# Swapping side chains on a minibinder against a Fic/DOC family protein

The target is a Fic/DOC family protein from the Rhizobium/Agrobacterium group.

Target sequence: MEQGLPSEALALKFEGYLSIHRHLFQDLYEWAGSLRPYTTSRNPGAPFAAPENIAPWMQKQFEFLQSQEYLRELGLSDFAAALASVANELNAAHPFIDGNGRVLRLWLQIVSEKAGFDLSLDRRHAGDWNEASRIGFLTGNCAPLSALLLANLTRLRH

Starting binder: SEEIKKFLRKRKKILQGIVRALVKLVMKLQKEGSPGSLAMAKTLQEKIEITIQLIYVTHALEKAQ

Computed backbone of the complex, before any changes:
């Protein structure tokens, strides 16, 4: 349930993505909602976006999402595949010092709900999520992430 | 108690300051770019992760008061 989220987060724009991080971590970090200012990597030799590229890359993904009508006209399987592809690009951006996965998973729930689906991911899926995300990031193969999303998506009733 | 909550809030601010200092060092080392500087930056990033975990634990203790 996305209760308590800032209204900006529901607009599905880059600034709303930052507001989710601020919402989740404002009591933990003074830098909640701020972009990562240094280079880091998932594995040795596999860097995430350089700090100067984070905002342009994220903006590009949100522009793409808007151009695709926020994935609202897709069947369940096509939605899961498209969502996995967007998730993979946001994973590659890795915009925050910490909390990237939690923000992304919450954001995916918001996108899914607005597209007419319920996405039910929680702590029990953490291992499968990490492995599917690793494969997508390192190889470009989003099929494992798509399968994980598909298995946990249900169509909301009309 | 409120006294314990105040202590834990102060501890969180100190830990946040440590993360801020480590981030500045990582940025400096990465700008220098030598293999030694990059190796140290990696080590400091691990310390950032540990310190963030300490912030989380301190926050949880505060909420339990």
């Amino acid at each position: 349930m996305e209760q308590g989220l800032p209204s900006e987060a529901l607009a599905l724009k880059f600034e709303g993505y930052l507001s989710i991080h601020r919402h989740l971590f404002q009591d933990l970090y003074e830098w909640a909602g701020s972009l990562r200012p240094y280079t880091t990597s998932r594995n040795p030799g596999a860097p995430f976006a350089a700090p100067e590229n984070i905002a342009p890359w994220m903006q590009k993904q949100f522009e793409f999402l808007q151009s695709q009508e926020y994935l609202r006209e897709l069947g369940l399987s096509d939605f899961a595949a498209a969502l996995a592809s967007v998730a993979n690009e946001l994973n590659a951006a890795h915009p925050f010092i910490d909390g990237n996965g939690r923000v992304l998973r919450l954001w995916l729930q918001i996108v899914s709900e607005k597209a007419g689906f319920d996405l039910s991911l929680d702590r029990r899926h953490a291992g499968d999520w990490n492995e599917a995300s690793r494969i997508g990031f390192l190889t470009g193969n989003c099929a494992p992430l798509s399968a994980l999303l598909l298995a946990n998506l249900t169509r909301l009733r009309h | 108690s409120e006294e314990i909550k105040k202590f834990l809030r102060k501890r969180k601010k100190i830990l946040q300051g440590i993360v801020r200092a480590l981030v500045k060092l990582v940025m400096k080392l990465q700008k220098e770019g030598s293999p030694g500087s990059l190796a140290m930056a990696k080590t400091l990033q691990e310390k950032i992760e540990i310190t963030i975990q300490l912030i989380y634990v301190t926050h949880a203790l505060e909420k339990a008061q």

Every structure and binding outcome here comes from prediction rather than experiment.

## Step 1: K12L+Y56K

In the starting binder, K12 on helix 1 hydrogen-bonds to the backbone of target D27, and Y56 on helix 2 rests against target L28. The variant is predicted to bind more tightly and becomes the parent.

L12 makes no lasting contact, while K56 forms a salt bridge with target D98. The binder's Q16 also shifts from target W31 toward Y29 and E30. The new charge pair is the likeliest source of the gain, though neither swap is tried alone.

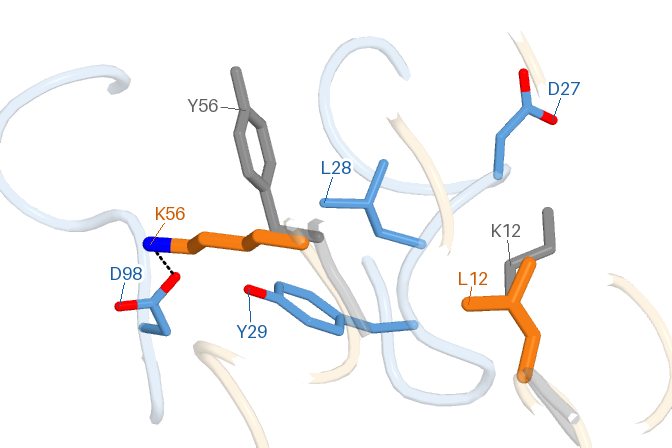
Y56K and K12L near target D27, L28, Y29 and D98, with old side chains in gray, new ones in orange and target residues in blue. These views use one predicted model apiece and draw its polar contacts as dashes; a bond that most other predictions lack is treated as absent in the text.

## Step 2: K56Y+V57I

The parent's K56 pairs with target D98, and its neighbor V57 has no steady partner. This pair of swaps is computed to be unfavorable.

Neither new residue holds on to the target, and binder Q16 slips off target Y29 and E30. Tyrosine cannot offer the aspartate a positive charge, which probably explains the setback.

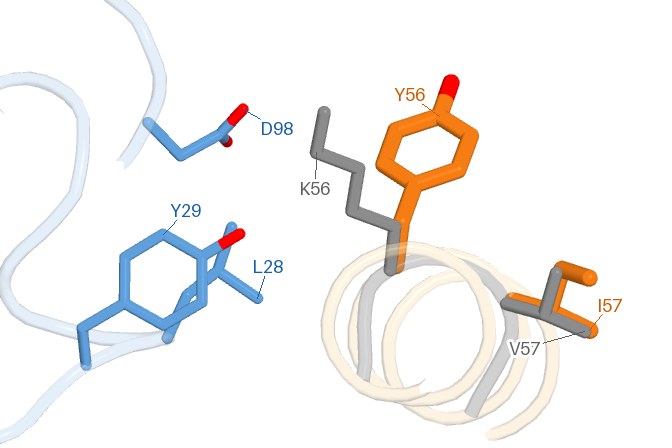
K56Y and V57I with target L28, Y29 and D98.

## Step 3: R20E+Q30M

On helix 1, R20 forms a salt bridge with target E30, while Q30 lies against target T39 and hydrogen-bonds to its backbone. The variant comes out far behind in the prediction.

E20 puts a negative charge beside the target's glutamate. M30 touches target Y38 but gives up the backbone bond. Scattered new contacts elsewhere apparently cannot offset charge repulsion and a lost polar anchor.

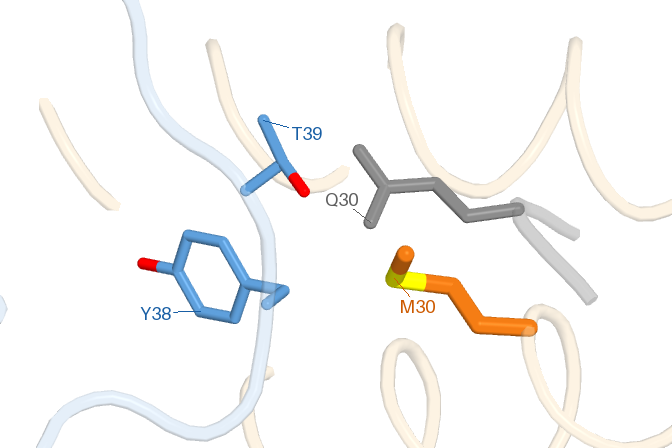
Q30M beside target Y38 and T39.

## Step 4: Q16E+I52V

Binder Q16 hydrogen-bonds to the backbone of target L28 and touches Y29 and E30; binder I52 sits against target Y29 and D98. A much weaker binder is expected.

E16 bonds to the backbone of target E30, but brings like charges together. The shorter V52 no longer reaches target Y29, and binder V19 loses target W31. Repulsion and looser packing may both contribute.

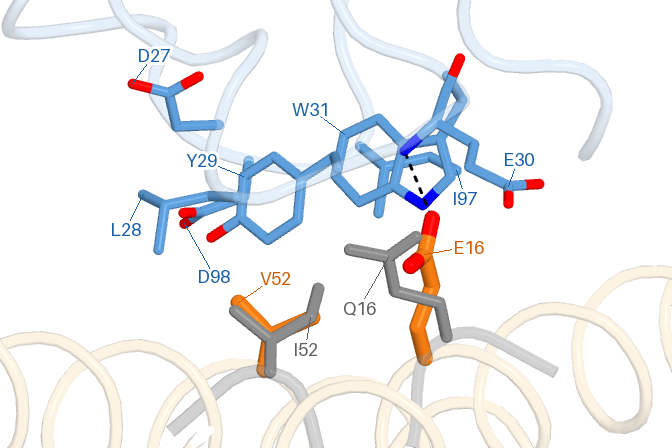
Q16E and I52V among target L28, Y29, E30, W31 and D98.

## Step 5: V26P+Q45M

Binder V26 and Q45, on different helices, both touch target Y38. Q45 also hydrogen-bonds to target T40 and the backbone of T39. Predicted binding is far weaker.

Both replacements still meet Y38, but methionine cannot supply glutamine's hydrogen bonds. Proline, lacking a backbone NH, may also distort helix 1, where Q16 and V23 lose contacts.

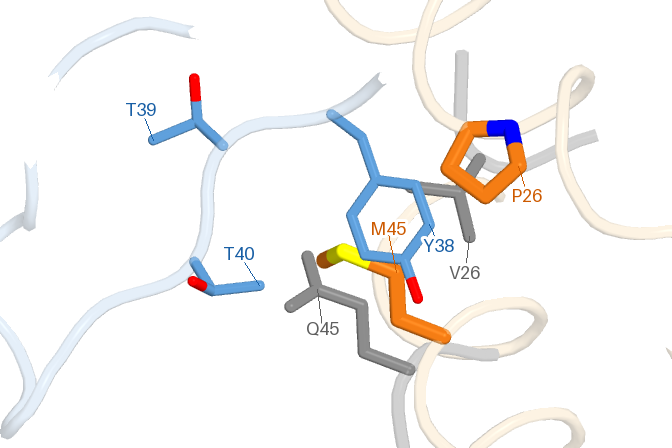
Q45M and V26P around target Y38, T39 and T40.

## Step 6: I48F+K56M

On helix 2, I48 leans on target Y38 and K56 pairs with target D98. The prediction puts this variant behind the parent.

F48 stays on Y38, although binder V23 loses that ring and binder Q45 loses its backbone bond to target T39. M56, similar to lysine in shape but uncharged, only grazes the target. The missing salt bridge is a likely cost, and crowding by phenylalanine may be another.

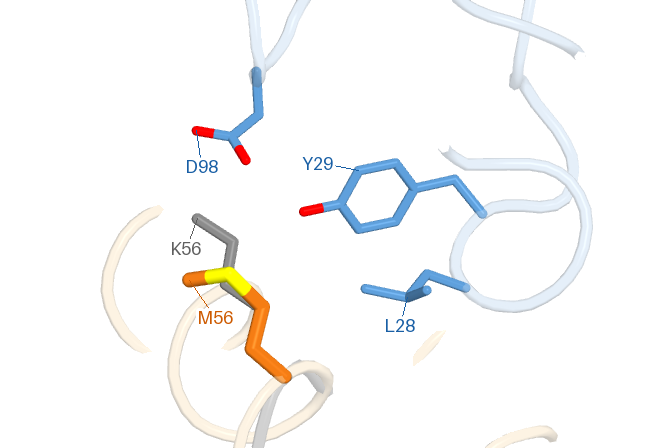
K56M near target L28, Y29 and D98.

## Step 7: Q30H+I52L

The parent's Q30 hydrogen-bonds to the backbone of target T39, and its I52 contacts target Y29 and D98. Together the swaps are computed to be strongly unfavorable.

H30 touches T39 without the bond, and L52 trades target D98 for I97. Binder Q45 also lets go of target T40. Helix 1 gains contact with target W31, but the weakened hydrogen bonding at the threonines seems to matter more.

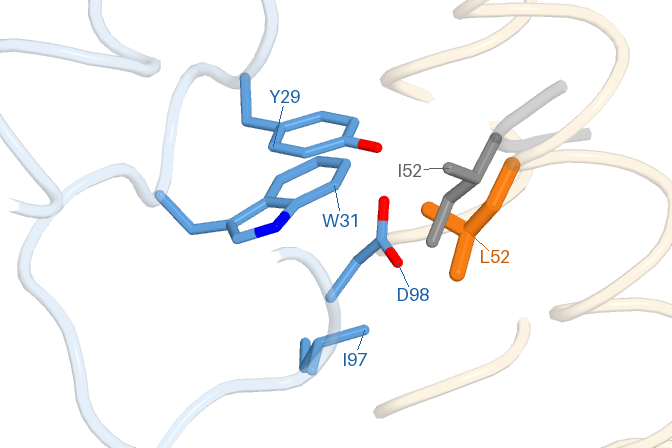
I52L among target Y29, W31, I97 and D98.

## Step 8: Q16N+R20K

Binder Q16 bonds to the backbone of target L28, and R20, one helical turn along, pairs with target E30. The variant comes out ahead in the prediction and becomes the new parent, retaining K12L+Y56K.

N16 hydrogen-bonds to the backbones of both L28 and E30, K20 preserves the salt bridge, and binder I52 now also meets target W31. The shorter amide plausibly fits this stretch of backbone better, though the lysine may share the credit.

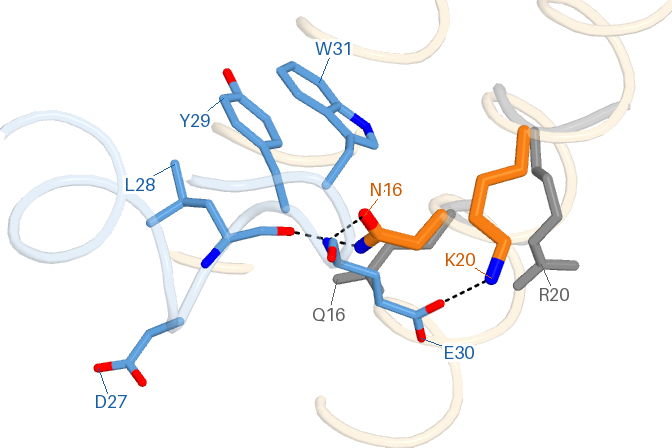
Q16N and R20K facing target L28, Y29, E30 and W31.

## Step 9: Q45A+I48Q

In the parent, Q45 hydrogen-bonds to target T39 and T40, and both it and I48 touch target Y38. The variant is expected to be a far weaker binder.

The prediction finds no reliable placement for it, so new contacts cannot be read. Alanine removes the bonding amide and glutamine makes a hydrophobic position polar, which could undermine this whole side of the interface.

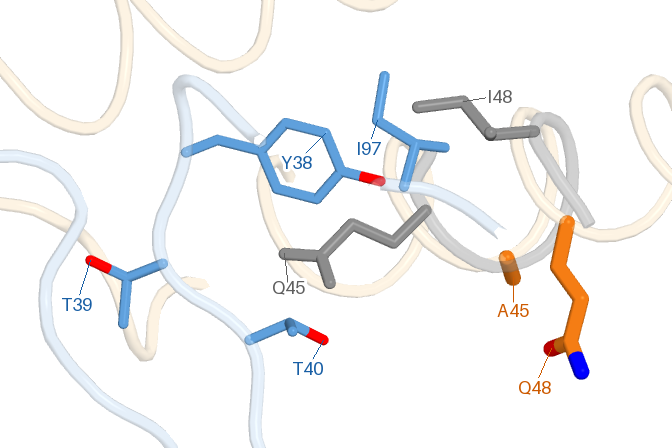
Q45A and I48Q laid onto the parent's pose, near target Y38, T39 and T40.

## Step 10: N16F+H59V

Binder N16 bonds to the backbones of target L28 and E30, while H59, late in helix 2, rests against target D27 and L28. This variant falls a long way behind in the prediction.

Its position on the target is too uncertain to interpret. Phenylalanine is bulky and cannot replace asparagine's hydrogen bonds, and valine may be too short to stand in for histidine, but these are inferences from chemistry alone.

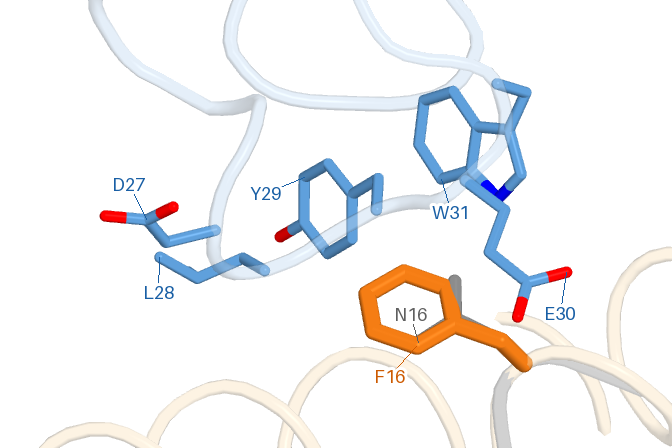
N16F laid onto the parent's pose, beside target L28, Y29 and E30.

## Step 11: M27H+Q45L

Binder M27 lies against target P37, and binder Q45 touches target Y38 while bonding to T39 and T40. The variant is predicted to bind more weakly.

H27 gains a hydrogen bond to the backbone of P37. L45 keeps only the Y38 contact, which binder I48 now loses. As with methionine, a nonpolar side chain at 45 leaves the threonines unanswered, the probable cause of the decline.

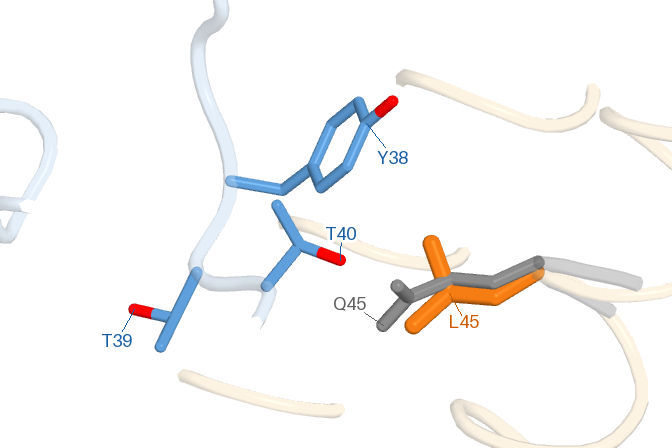
Q45L next to target Y38, T39 and T40.

## Step 12: V19I+I55T

The parent's V19 touches target W31, and its I55 touches target L28 and Y29. Predicted binding is essentially unchanged, and the parent stays.

Both new residues keep the same partners, though binder I52 loses W31 and binder H59 loses target D27. All these side chains branch at the beta carbon, and that shared shape may be why the swaps are tolerated.

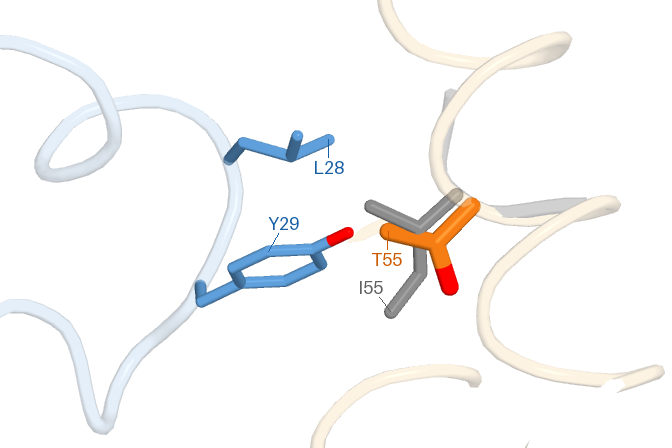
I55T against target L28 and Y29.

## Step 13: K20H+I48W

Binder K20 makes the salt bridge to target E30, and binder I48 contacts target Y38. The result is expected to be a weaker binder.

H20, shorter and mostly neutral, finds no stable partner. W48 remains on Y38, but binder V19 and I52 both part from target W31. The lost charge pair offers a ready explanation, with the large indole possibly disturbing the fit too.

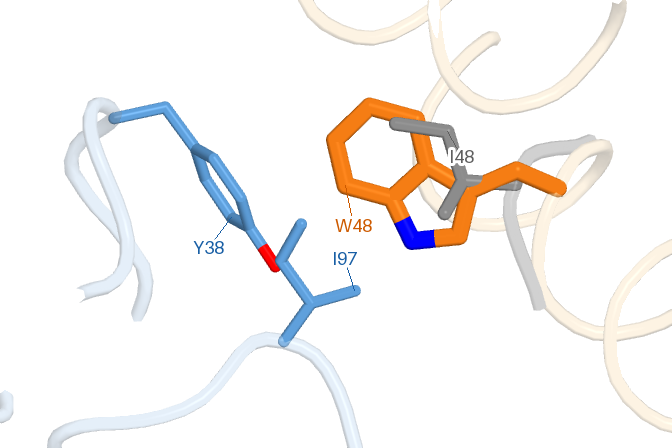
W48, from the I48W swap, near target Y38 and I97.

## Step 14: I55V+K56Y

These helix 2 neighbors have different jobs: I55 covers target L28 and Y29, and K56 pairs with target D98. The computed effect is strongly unfavorable.

V55 keeps its partners. Y56 touches target F25, L28 and D98, and even hydrogen-bonds to D98. Yet the salt bridge there is gone, as is the one between binder K20 and target E30. A well-connected neutral ring seems a poor exchange for these charge pairs.

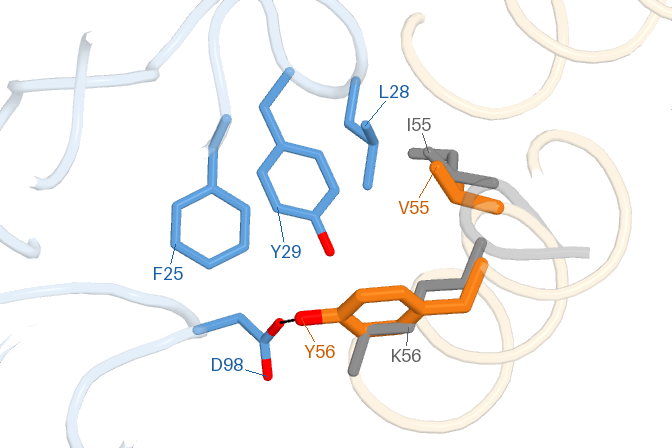
K56Y and I55V with target F25, L28, Y29 and D98.

## Step 15: M27F+K56R

In the parent, M27 rests on target P37 and K56 bridges to target D98. The variant comes out behind in the prediction.

R56 keeps the salt bridge and adds a hydrogen bond to target Y29, whereas F27 only brushes P37. Suspicion therefore falls on the rigid ring, which may follow the proline's surface less well than flexible methionine.

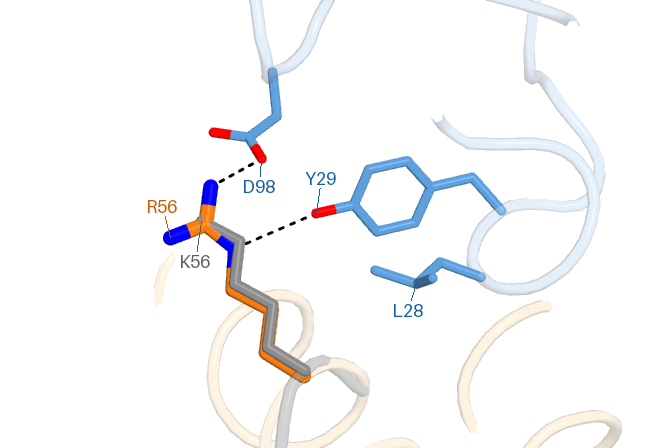
K56R beside target L28, Y29 and D98.

## Step 16: V23A+Q30Y

Binder V23 touches target P37 and Y38, and binder Q30 bonds to the backbone of target T39. Weaker binding is predicted.

A23 reaches Y38 but not P37, and Y30 lies against T39 without a hydrogen bond. Each swap gives up an interaction, so either could be responsible.

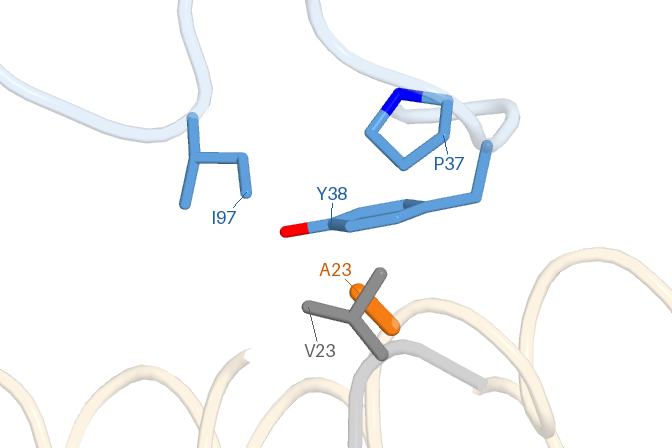
V23A near target P37, Y38 and I97.

## Step 17: V19E+V23L

These helix 1 valines meet target rings: V19 touches W31, and V23 touches P37 and Y38. The variant is predicted to bind much more weakly.

E19 hydrogen-bonds to W31, and L23 moves from P37 toward target I97. Binder N16 loses target Y29 and its backbone bond to E30, while binder I52 loses W31. Longer side chains, one of them charged, may unseat the helix from a snug position.

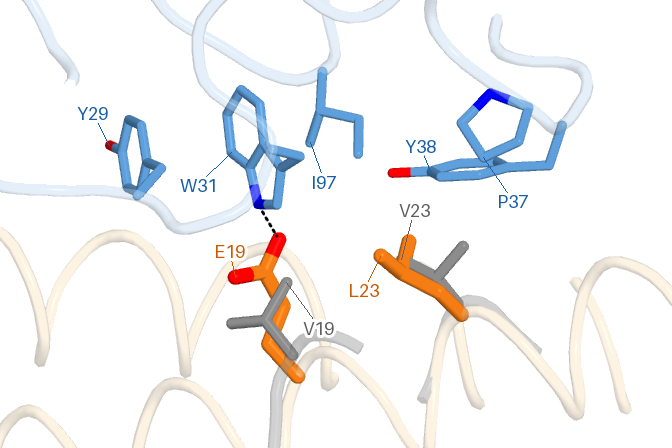
V23L and V19E among target W31, P37, Y38 and I97.

## Step 18: K42L+K56R

Binder K42 on helix 2 has no regular contact with the target, while K56 pairs with target D98. The prediction puts the variant about level with the parent, which is kept.

L42 likewise stays clear, and R56 again bonds to target Y29 and D98. Arginine thus looks like an acceptable substitute, which strengthens the suspicion that M27F caused the loss in step 15.

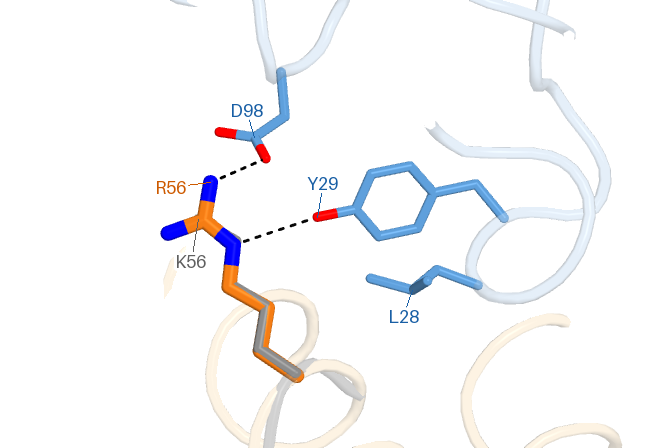
K56R with target L28, Y29 and D98.

## Step 19: V26L+I48V

Binder V26 and I48 both sit against target Y38. The swaps are computed to be roughly neutral and are not carried forward.

L26 keeps that contact, while V48 only skims target Y38 and I97. Modest size changes may be tolerated here, or the larger leucine may compensate for the smaller valine.

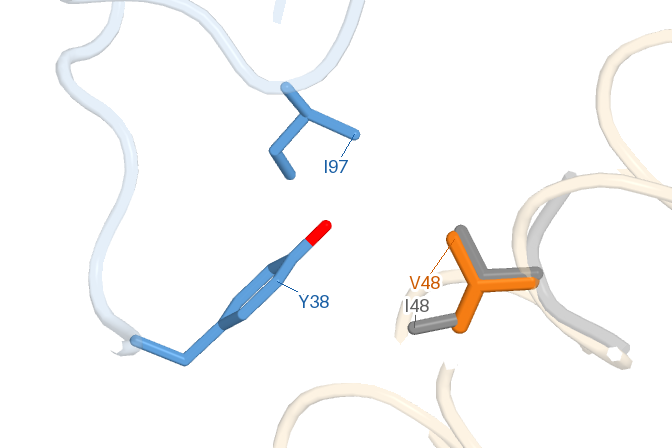
I48V near target Y38 and I97.

## The resulting design

The best design is the parent from step 8, carrying K12L+Q16N+R20K+Y56K. It is predicted to bind much more tightly than the starting binder, with a confidently modelled interface.

Final binder: SEEIKKFLRKRLKILNGIVKALVKLVMKLQKEGSPGSLAMAKTLQEKIEITIQLIKVTHALEKAQ

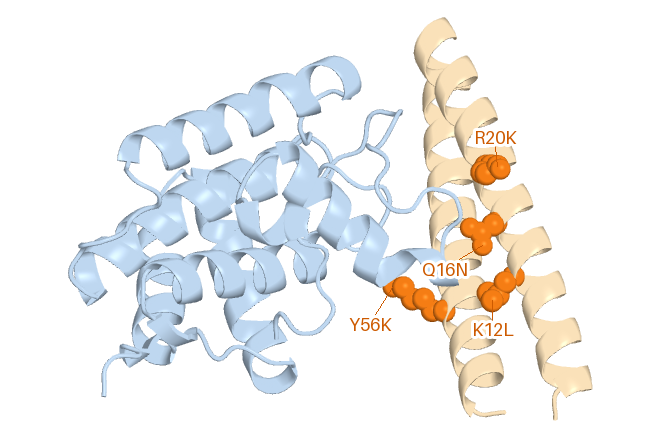
The final complex, with the target in pale blue, the binder in pale orange and the side chains that differ from the start as orange spheres.

## What this target wants

The predictions favor positive charges opposite the target's acidic loop residues: lysine or arginine at binder position 20 for E30, and at 56 for D98. They also favor amides that hydrogen-bond to the target's loops, with binder N16 at the backbones of L28 and E30, binder Q30 at T39, and binder Q45 at T39 and T40.

Around these anchors, moderately sized nonpolar residues fare best. Binder V19 and I52 meet target W31, while binder V23, V26, M27 and I48 cover target P37 and Y38. Binder I55 and H59 complete the surface at target L28. Conservative changes at 19, 26, 48 and 55 appear tolerable.

The predictions argue against acidic residues at binder positions 16, 19 and 20, neutral residues at 20 or 56, and loss of any of those amides. Proline at 26 and aromatic rings at 27 or 48 also appear only in variants that fall behind. Because the swaps come in pairs, these preferences are inferences, firmest where a pattern recurs.